The binder covers a patch of the bacterial enzyme spermine/spermidine acetyltransferase made up of an exposed strand edge, neighbouring strands and loops, and one face of a helix. The surface mixes hydrophobic and charged side chains with accessible backbone groups.

Target sequence: MAIVREATKDDVKTCAKIEKQSSTESIEIIEDEIEKQIGDEDHFIYVAEEDGKVIGFISAEWQRWNNSVFIDSLYIDEGYRRKGYGSLLLKQMIQKSREIRAKKVFIDVEAGNKNAIILYLRHGFEINGYVQDFYRSKKEGNAVFLVLYNKYPR

Starting binder, a 79-residue miniprotein: SLFDDDDDAEVLLATFDVAGFRFYFLWRILRGDDPTAEFKVSTNRARLERAPVARLPVEDGSEADVVAALEAAARDLLE

Here is the predicted structure of the unmutated complex.
Amino acid sequence: MAIVREATKDDVKTCAKIEKQSSTESIEIIEDEIEKQIGDEDHFIYVAEEDGKVIGFISAEWQRWNNSVFIDSLYIDEGYRRKGYGSLLLKQMIQKSREIRAKKVFIDVEAGNKNAIILYLRHGFEINGYVQDFYRSKKEGNAVFLVLYNKYPR
Amino acid sequence: SLFDDDDDAEVLLATFDVAGFRFYFLWRILRGDDPTAEFKVSTNRARLERAPVARLPVEDGSEADVVAALEAAARDLLE
């Protein structure tokens, strides 16, 4: 049975291994970034656990000046993909965004990442732009911008 | 006008249904040595005009050619 909880520093190495499955960045840089985010009051990081094993994580920046939540990472261990864990993590982050009364949640996704785009669309995100050469380190680096607008009772 | 002012450019709307989502494109042709289509895209018609501009190179710049290329781009995102 899957559990979603806040990340702790004990999760850094496992989360970095999961991200490394999809990244050319060195594991040491990935670990350093995740550890810094866990210590940052303007970042929210949740992990998904299955039988005591961390198998995915989501991280987002609280942009107070923009009253927004920016999702900067969503990774699932490759052995656990397409089983609904991405949806569990995303739902937790959406819930957090509403608890802090953020106006919107947004993300930029590689245009070729069909599974991620579909995941966000199914959770009520809207495509709100296509931007060419957005990712500097990629040959073409095209992105799709996705936004979820939160609604609140008066 | 939804783009930079260009006296000869006509802005057109195209829509496609892909994987259960409706895509809205505003687009126009930029004439010159390398014809290109400028476009905006959204799955929410009400926010389409505020979307950023992107570009798509085209061969002859006919409406049919551009519309086919935009549909292919929408399908490539989800299929």
């Amino acid at each position: 049975m899957a559990i979603v909880r806040e990340a702790t520093k004990d999760d850094v190495k496992t989360c970095a291994k999961i991200e490394k499955q999809s990244s050319t960045e060195s594991i040491e840089i990935i670990e350093d970034e995740i550890e810094k985010q866990i210590g940052d009051e303007d970042h929210f990081i949740y992990v998904a656990e299955e039988d005591g094993k961390v198998i995915g994580f989501i991280s987002a920046e609280w942009q107070r000046w923009n009253n927004s939540v920016f999702i900067d990472s969503l990774y699932i261990d490759e052995g656990y993909r397409r089983k609904g864990y991405g949806s569990l993590l995303l739902k937790q982050m959406i819930q957090k965004s509403r608890e802090i009364r953020a106006k919107k949640v947004f993300i930029d996704v590689e245009a070729g990442n069909k599974n991620a785009i579909i995941l966000y669309l199914r959770h009520g995100f809207e495509i709100n732009g296509y931007v060419q050469d957005f990712y500097r380190s990629k040959k073409e680096g095209n992105a799709v911008f996705l936004v979820l607008y939160n609604k609140y009772p008066r | 006008s939804l783009f930079d002012d260009d006296d000869d450019a006509e802005v057109l709307l195209a829509t496609f249904d892909v994987a259960g989502f409706r895509f809205y494109f505003l687009w126009r042709i930029l004439r010159g040595d390398d014809p290109t289509a400028e476009f905006k895209v959204s799955t929410n018609r009400a926010r389409l005009e505020r979307a950023p501009v992107a570009r798509l190179p085209v061969e002859d710049g006919s409406e049919a050619d551009v519309v086919a290329a935009l549909e292919a781009a929408a399908r490539d995102l989800l299929e």

Every structure and verdict here is a prediction, untested by experiment. Each variant is made from, and compared with, the best design so far, called the template. Residues numbered up to 79 belong to the binder, and those above 100 to the target.

Q: Val41, in the binder's third strand, lies against target Gly129 and Tyr130 and shares a backbone hydrogen bond with Gly129. Loop residue Asn44 hydrogen-bonds to Glu126. What do p.Val41Phe and p.Asn44Ser do?

A: The modelled interface deteriorates sharply. Phe41 contacts Ile127 and Tyr130 but loses the backbone bond, and Ser44 touches Glu126 without hydrogen-bonding. The ring may pry the strands apart, and serine may be too short.

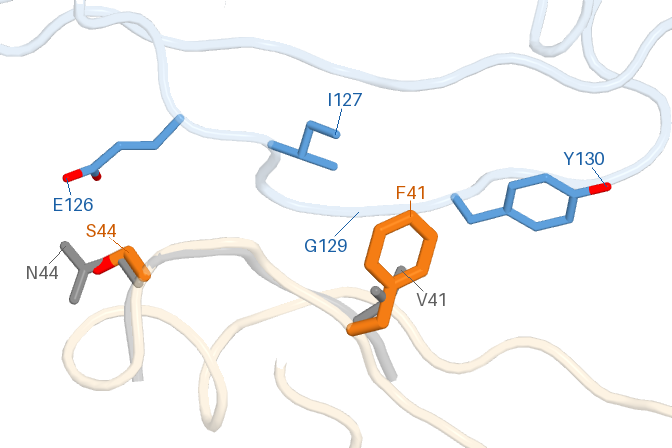
p.Val41Phe and p.Asn44Ser beside Glu126, Ile127, Gly129 and Tyr130, with old side chains gray, new ones orange and target residues blue. Here and below, any dashes link polar atoms that lie close in one sampled model; a bond that most other predictions lack is treated as absent in the text.

Q: Two strand residues, Phe23 and Phe39, rest on target Ile127 and Tyr130, respectively. How does p.Phe23Tyr with p.Phe39Ile fare?

A: The variant is far less likely to bind, by the model, which cannot place it reliably. A hydroxyl may be unwelcome beside hydrophobic Ile127, or isoleucine may cover Tyr130 less well than a ring.

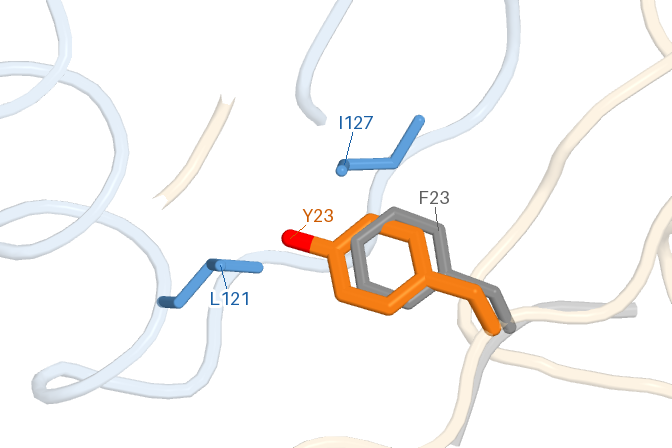
p.Phe23Tyr with target Leu121 and Ile127.

Q: Loop residue Ala51 grazes target Asn128 and Gly129, while Ala54, in the fourth strand, touches Tyr130. What follows from p.Ala51Thr and p.Ala54Tyr?

A: The pair comes out far behind in the prediction. Thr51 only brushes Asn128, and Tyr54 lies on Gly129 and Val131. Arg47 gains a salt bridge to Glu126 and Ala73 reaches Tyr130, but Val41 trades Tyr130 for Ile127, and both Val41 and Thr43 lose their backbone-to-backbone bonds. The added bulk probably disrupts the strand pairing.

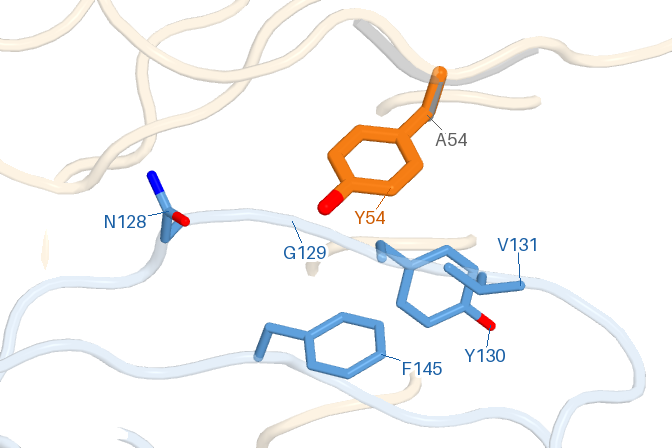
p.Ala54Tyr near target Asn128 to Val131 and Phe145, with the old binder overlaid on the new pose.

Q: In the binder's helix, Leu77 nestles against target Ala111, Tyr130 and Val144, and Leu78 against Ile117 and Leu121. What is the effect of p.Leu77Arg and p.Leu78Gly?

A: The calculation strongly disfavors them and finds no dependable arrangement for the complex. Arginine would bring a charge into a hydrophobic patch, while glycine removes a side chain and tends to destabilize helices.

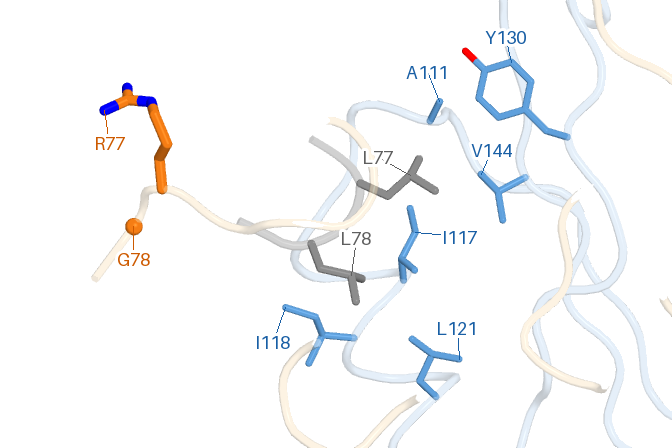
p.Leu77Arg and p.Leu78Gly overlaid on the template's pose, near target Ala111, Ile117, Leu121 and Val144.

Q: Phe23 contacts target Ile127, loop residue Arg47 leans on Tyr149, and the backbone of strand residue Arg55 hydrogen-bonds to Gln132. What happens with p.Phe23Met, p.Arg47Met and p.Arg55Gln?

A: Predicted binding is about unchanged, so the template stays. Met23 hardly reaches Ile127, but Met47 spreads over Glu126, Asn128, Val147 and Tyr149, and Ala51 settles onto Asn128. Gln55 keeps the backbone bond. Gains and losses may cancel.

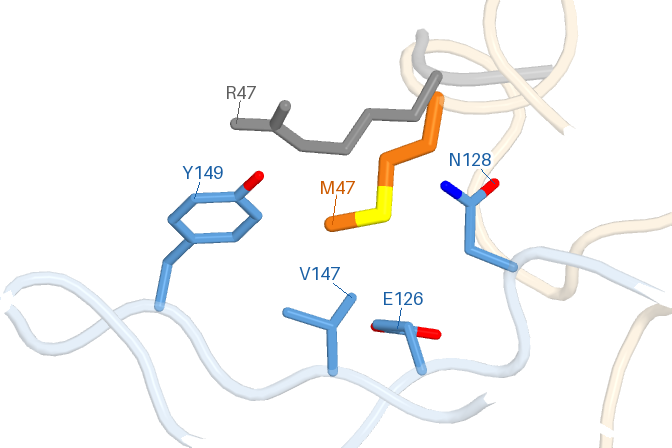
p.Arg47Met with target Glu126, Asn128, Val147 and Tyr149.

Q: Among the binder's strand residues, Phe21 meets target Leu121, Phe39 meets Tyr130, and Ser42 hydrogen-bonds to the backbone of Ile127. How do p.Phe21Leu, p.Phe39Pro and p.Ser42Leu perform?

A: The variant is predicted to bind much more weakly, and its position is uncertain. Proline lacks the backbone NH used in sheet pairing, leucine cannot replace a hydrogen-bonding hydroxyl, and two aromatic rings are gone. Any of these could be responsible.

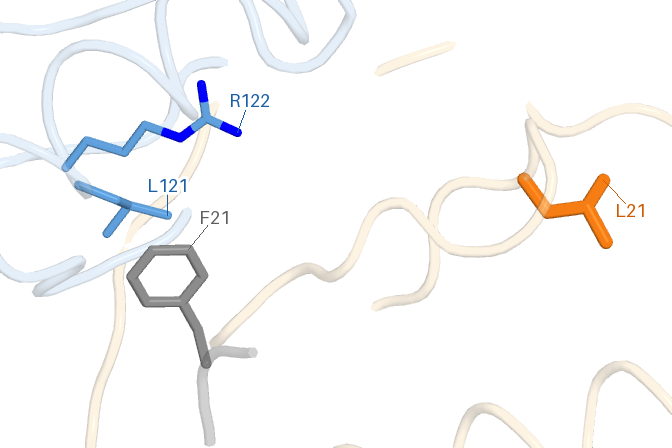
p.Phe21Leu overlaid on the template's pose, beside target Leu121 and Arg122.

Q: Loop residue Asp6 has no lasting contact with the target, whereas Val41 bonds to the Gly129 backbone and touches Tyr130. What comes of p.Asp6Pro and p.Val41Leu?

A: The modelled interface improves, and this variant becomes the template. Leu41 reaches both Ile127 and Tyr130 while preserving the backbone bond that the Phe41 variant lost. Leucine plausibly fills the space without crowding it. Pro6 makes no steady contact, although an indirect contribution is possible.

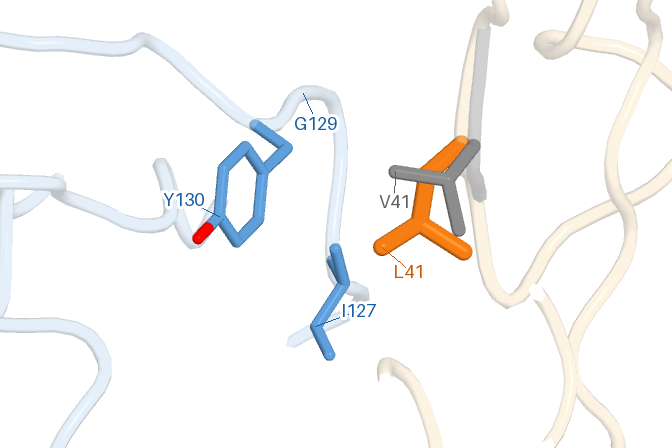
p.Val41Leu with target Ile127, Gly129 and Tyr130.

Q: In the loop after the third strand, Asn44 hydrogen-bonds to target Glu126 and Arg47 rests on Tyr149. Where do p.Asn44Ser and p.Arg47Leu leave the design?

A: It falls far behind in the prediction, with no trustworthy binding geometry. Serine may again miss Glu126, and leucine has less reach than arginine or methionine.

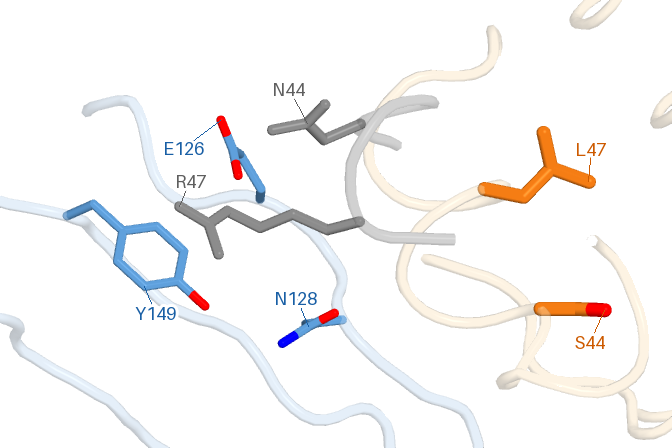
p.Asn44Ser and p.Arg47Leu overlaid on the template's pose, near target Glu126, Asn128 and Tyr149.

Q: Phe21 now contacts both Leu121 and Arg122 on the target helix, and the backbone of the terminal Glu79 hydrogen-bonds to Lys114. What about p.Phe21Tyr and p.Glu79Tyr?

A: The calculation rates the variant about level with the template, which is retained. Tyr21 keeps Leu121 but not Arg122, and Tyr79 merely skims Lys114. The lost contacts seem to be dispensable here.

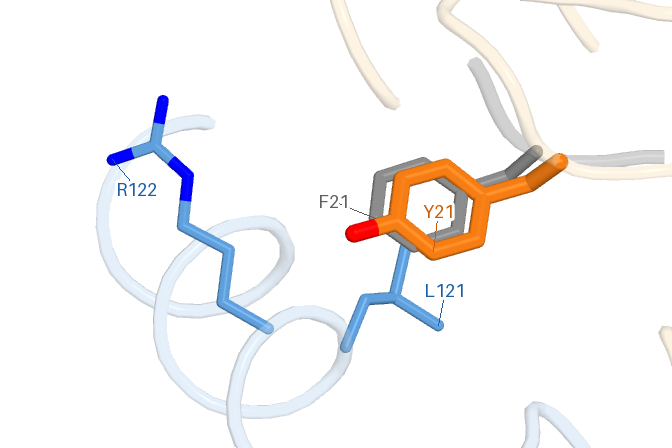
p.Phe21Tyr with target Leu121 and Arg122.

Q: Leu41 bridges target Ile127 and Tyr130 and bonds to Gly129, while the Arg55 backbone bonds to Gln132. How does the design respond to p.Leu41Thr and p.Arg55Lys?

A: It becomes much less likely to bind, by the model, and its placement is unresolved. Threonine, shorter and more polar than leucine, is the likelier cause, since lysine keeps both the charge and the backbone at position 55.

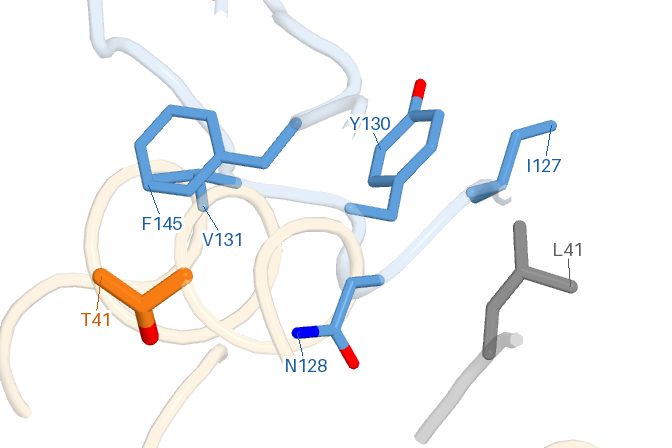
p.Leu41Thr overlaid on the template's pose, near target Ile127, Asn128, Tyr130, Val131 and Phe145.

Q: With Leu41 against target Ile127 and Tyr130, and Asn44 bonded to Glu126, what do p.Leu41Ser and p.Asn44Arg bring?

A: Predicted binding is far weaker, and no convincing complex emerges. Serine gives up most of leucine's hydrophobic surface. Arginine could in principle pair with Glu126, but may be too long for this spot.

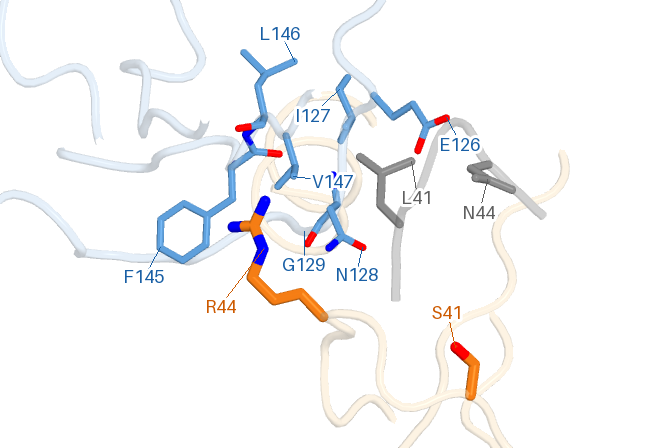
p.Leu41Ser and p.Asn44Arg overlaid on the template's pose, near target Glu126 to Gly129 and Phe145 to Val147.

Q: Glu10, Ala46 and Leu48 all sit in binder loops, without persistent target contacts. What is the result of p.Glu10Pro, p.Ala46Asp and p.Leu48Val?

A: The calculation favors the variant, and all three mutations enter the template. None of the new residues steadily touches the target, and Leu77 loses a contact it had acquired with Ile117, so the contacts do not explain the gain. Better-ordered loops are one possibility.

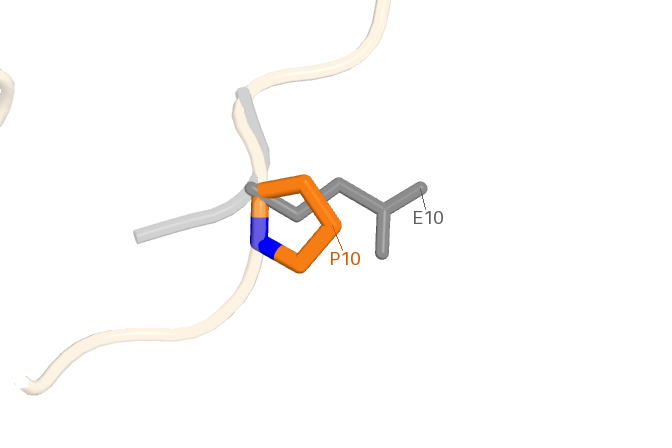
p.Glu10Pro, with no target residue close enough to be drawn.

Q: Phe39 lies on target Tyr130, Asn44 bonds to Glu126, and the Glu79 backbone bonds to Lys114. How do p.Phe39Leu, p.Asn44Ile and p.Glu79Met compare?

A: The modelled interface deteriorates badly, leaving no credible docking position. Isoleucine's side chain cannot hydrogen-bond to Glu126, and leucine offers Tyr130 no ring. The blame cannot be apportioned.

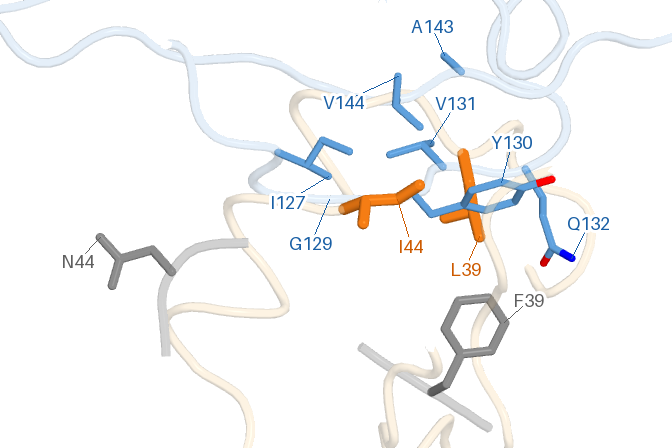
p.Asn44Ile and p.Phe39Leu overlaid on the template's pose, near target Ile127, Gly129 to Gln132, Ala143 and Val144.

Q: Phe23 covers target Ile127, and Leu78 fits against Ile117 and Leu121. What do p.Phe23Asp and p.Leu78Trp do?

A: The variant is heavily disfavored by the calculation, which cannot settle where it sits. Aspartate puts a charge beside a hydrophobic side chain, and tryptophan may be too large for the space against the target helix.

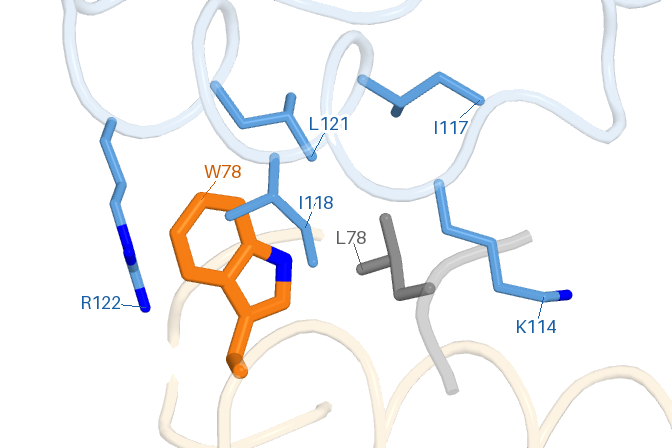
p.Leu78Trp overlaid on the template's pose, near target Lys114, Ile117, Ile118, Leu121 and Arg122.

Q: Phe23 touches target Ile127, and Arg55 bonds through its backbone to Gln132. How does p.Phe23Tyr fare alongside p.Arg55Tyr?

A: It comes out far behind in the prediction. Both tyrosines keep the old contacts and Leu77 regains Ile117, but Asp76 loses its backbone bond to Lys114. These modest shifts hardly explain so large a drop. Both Tyr23 variants do poorly, suggesting a cost to the hydroxyl, though neither tests it alone.

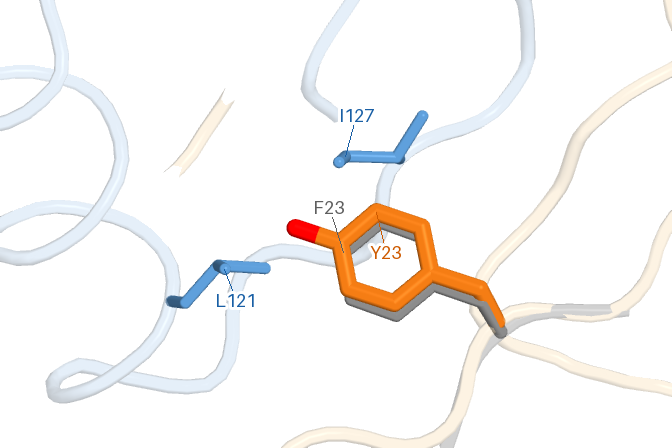
p.Phe23Tyr with target Leu121 and Ile127.

Q: Neither Leu12, in the first strand, nor Ala73, in the binder's helix, has a steady target contact. What follows from p.Leu12Arg and p.Ala73Leu?

A: The variant is predicted to bind more tightly and becomes the template. Leu73 now rests on Tyr130, which Leu77 ceases to touch, and Arg12 makes no steady contact. The longer side chain at 73 may cover the ring better, but the mutations are not tested separately.

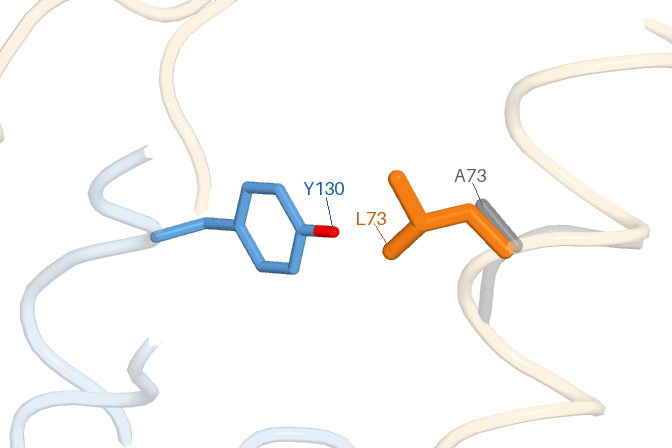
p.Ala73Leu with target Tyr130.

Q: Loop residue Pro52 lies on target Gly129 and Val131, and Leu77 on Ala111 and Val144. What happens with p.Pro52Phe and p.Leu77Phe?

A: The variant is far less likely to bind, by the model, and cannot be positioned with confidence. The rings may overfill their sites, and removing proline may loosen the loop.

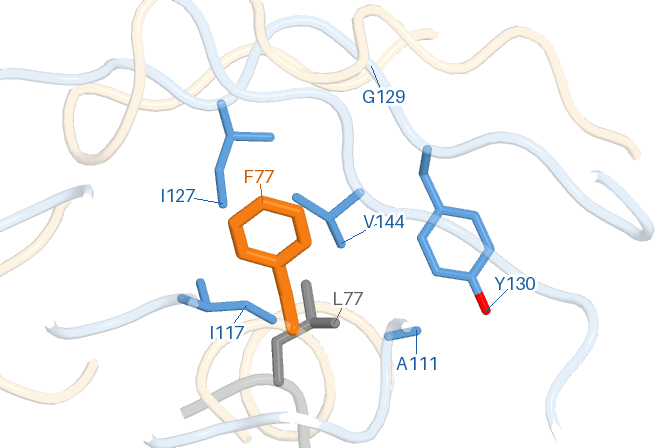
p.Leu77Phe overlaid on the template's pose, near target Ala111, Ile117, Ile127, Gly129, Tyr130 and Val144.

The best design overall carries p.Asp6Pro, p.Glu10Pro, p.Leu12Arg, p.Val41Leu, p.Ala46Asp, p.Leu48Val and p.Ala73Leu. It comes out far ahead of the starting binder in the prediction, with a confidently modelled interface.

Final sequence: SLFDDPDDAPVRLATFDVAGFRFYFLWRILRGDDPTAEFKLSTNRDRVERAPVARLPVEDGSEADVVAALEALARDLLE

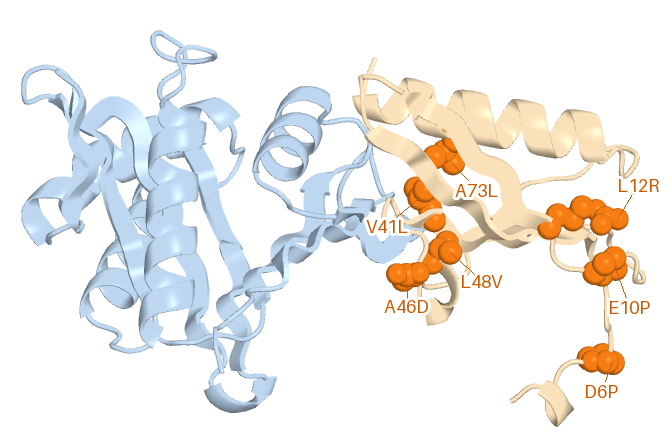
The final complex, with the target pale blue, the binder pale orange and side chains that differ from the start as orange spheres.

Against this target, the predictions favor a binder that pairs with the exposed strand, with backbone bonds from Leu41 to Gly129 and from Thr43 to Ile127. Small polar side chains support the pairing: Ser42 bonds to Ile127 and Asn128, and Asn44 to Glu126. Every variant replacing Asn44 does much worse, though always with another mutation present.

Around that strand, the model favors hydrophobic side chains of fitting size. Leucine suits position 41 between Ile127 and Tyr130, Phe23 covers Ile127, and Phe39 and Leu73 cover Tyr130. Leu77 meets Ala111 and Val144, Leu78 meets Ile117 and Leu121, and Phe21 meets Leu121 and Arg122. At the rim, Asp76 forms a salt bridge with Lys114, Arg47 lies along Asn128 and Tyr149, and Pro52 rests on Gly129 and Val131. Methionine at 23 and 47, glutamine at 55, and tyrosine at 21 and 79 appear tolerated in the combinations tried.

The calculations disfavor variants with charged or small polar residues at the hydrophobic sites, those lacking the ring at 39, and those with aromatic bulk at 41, 52, 54, 77 or 78. Because the mutations come in groups, these preferences are inferences from patterns rather than verdicts on single residues.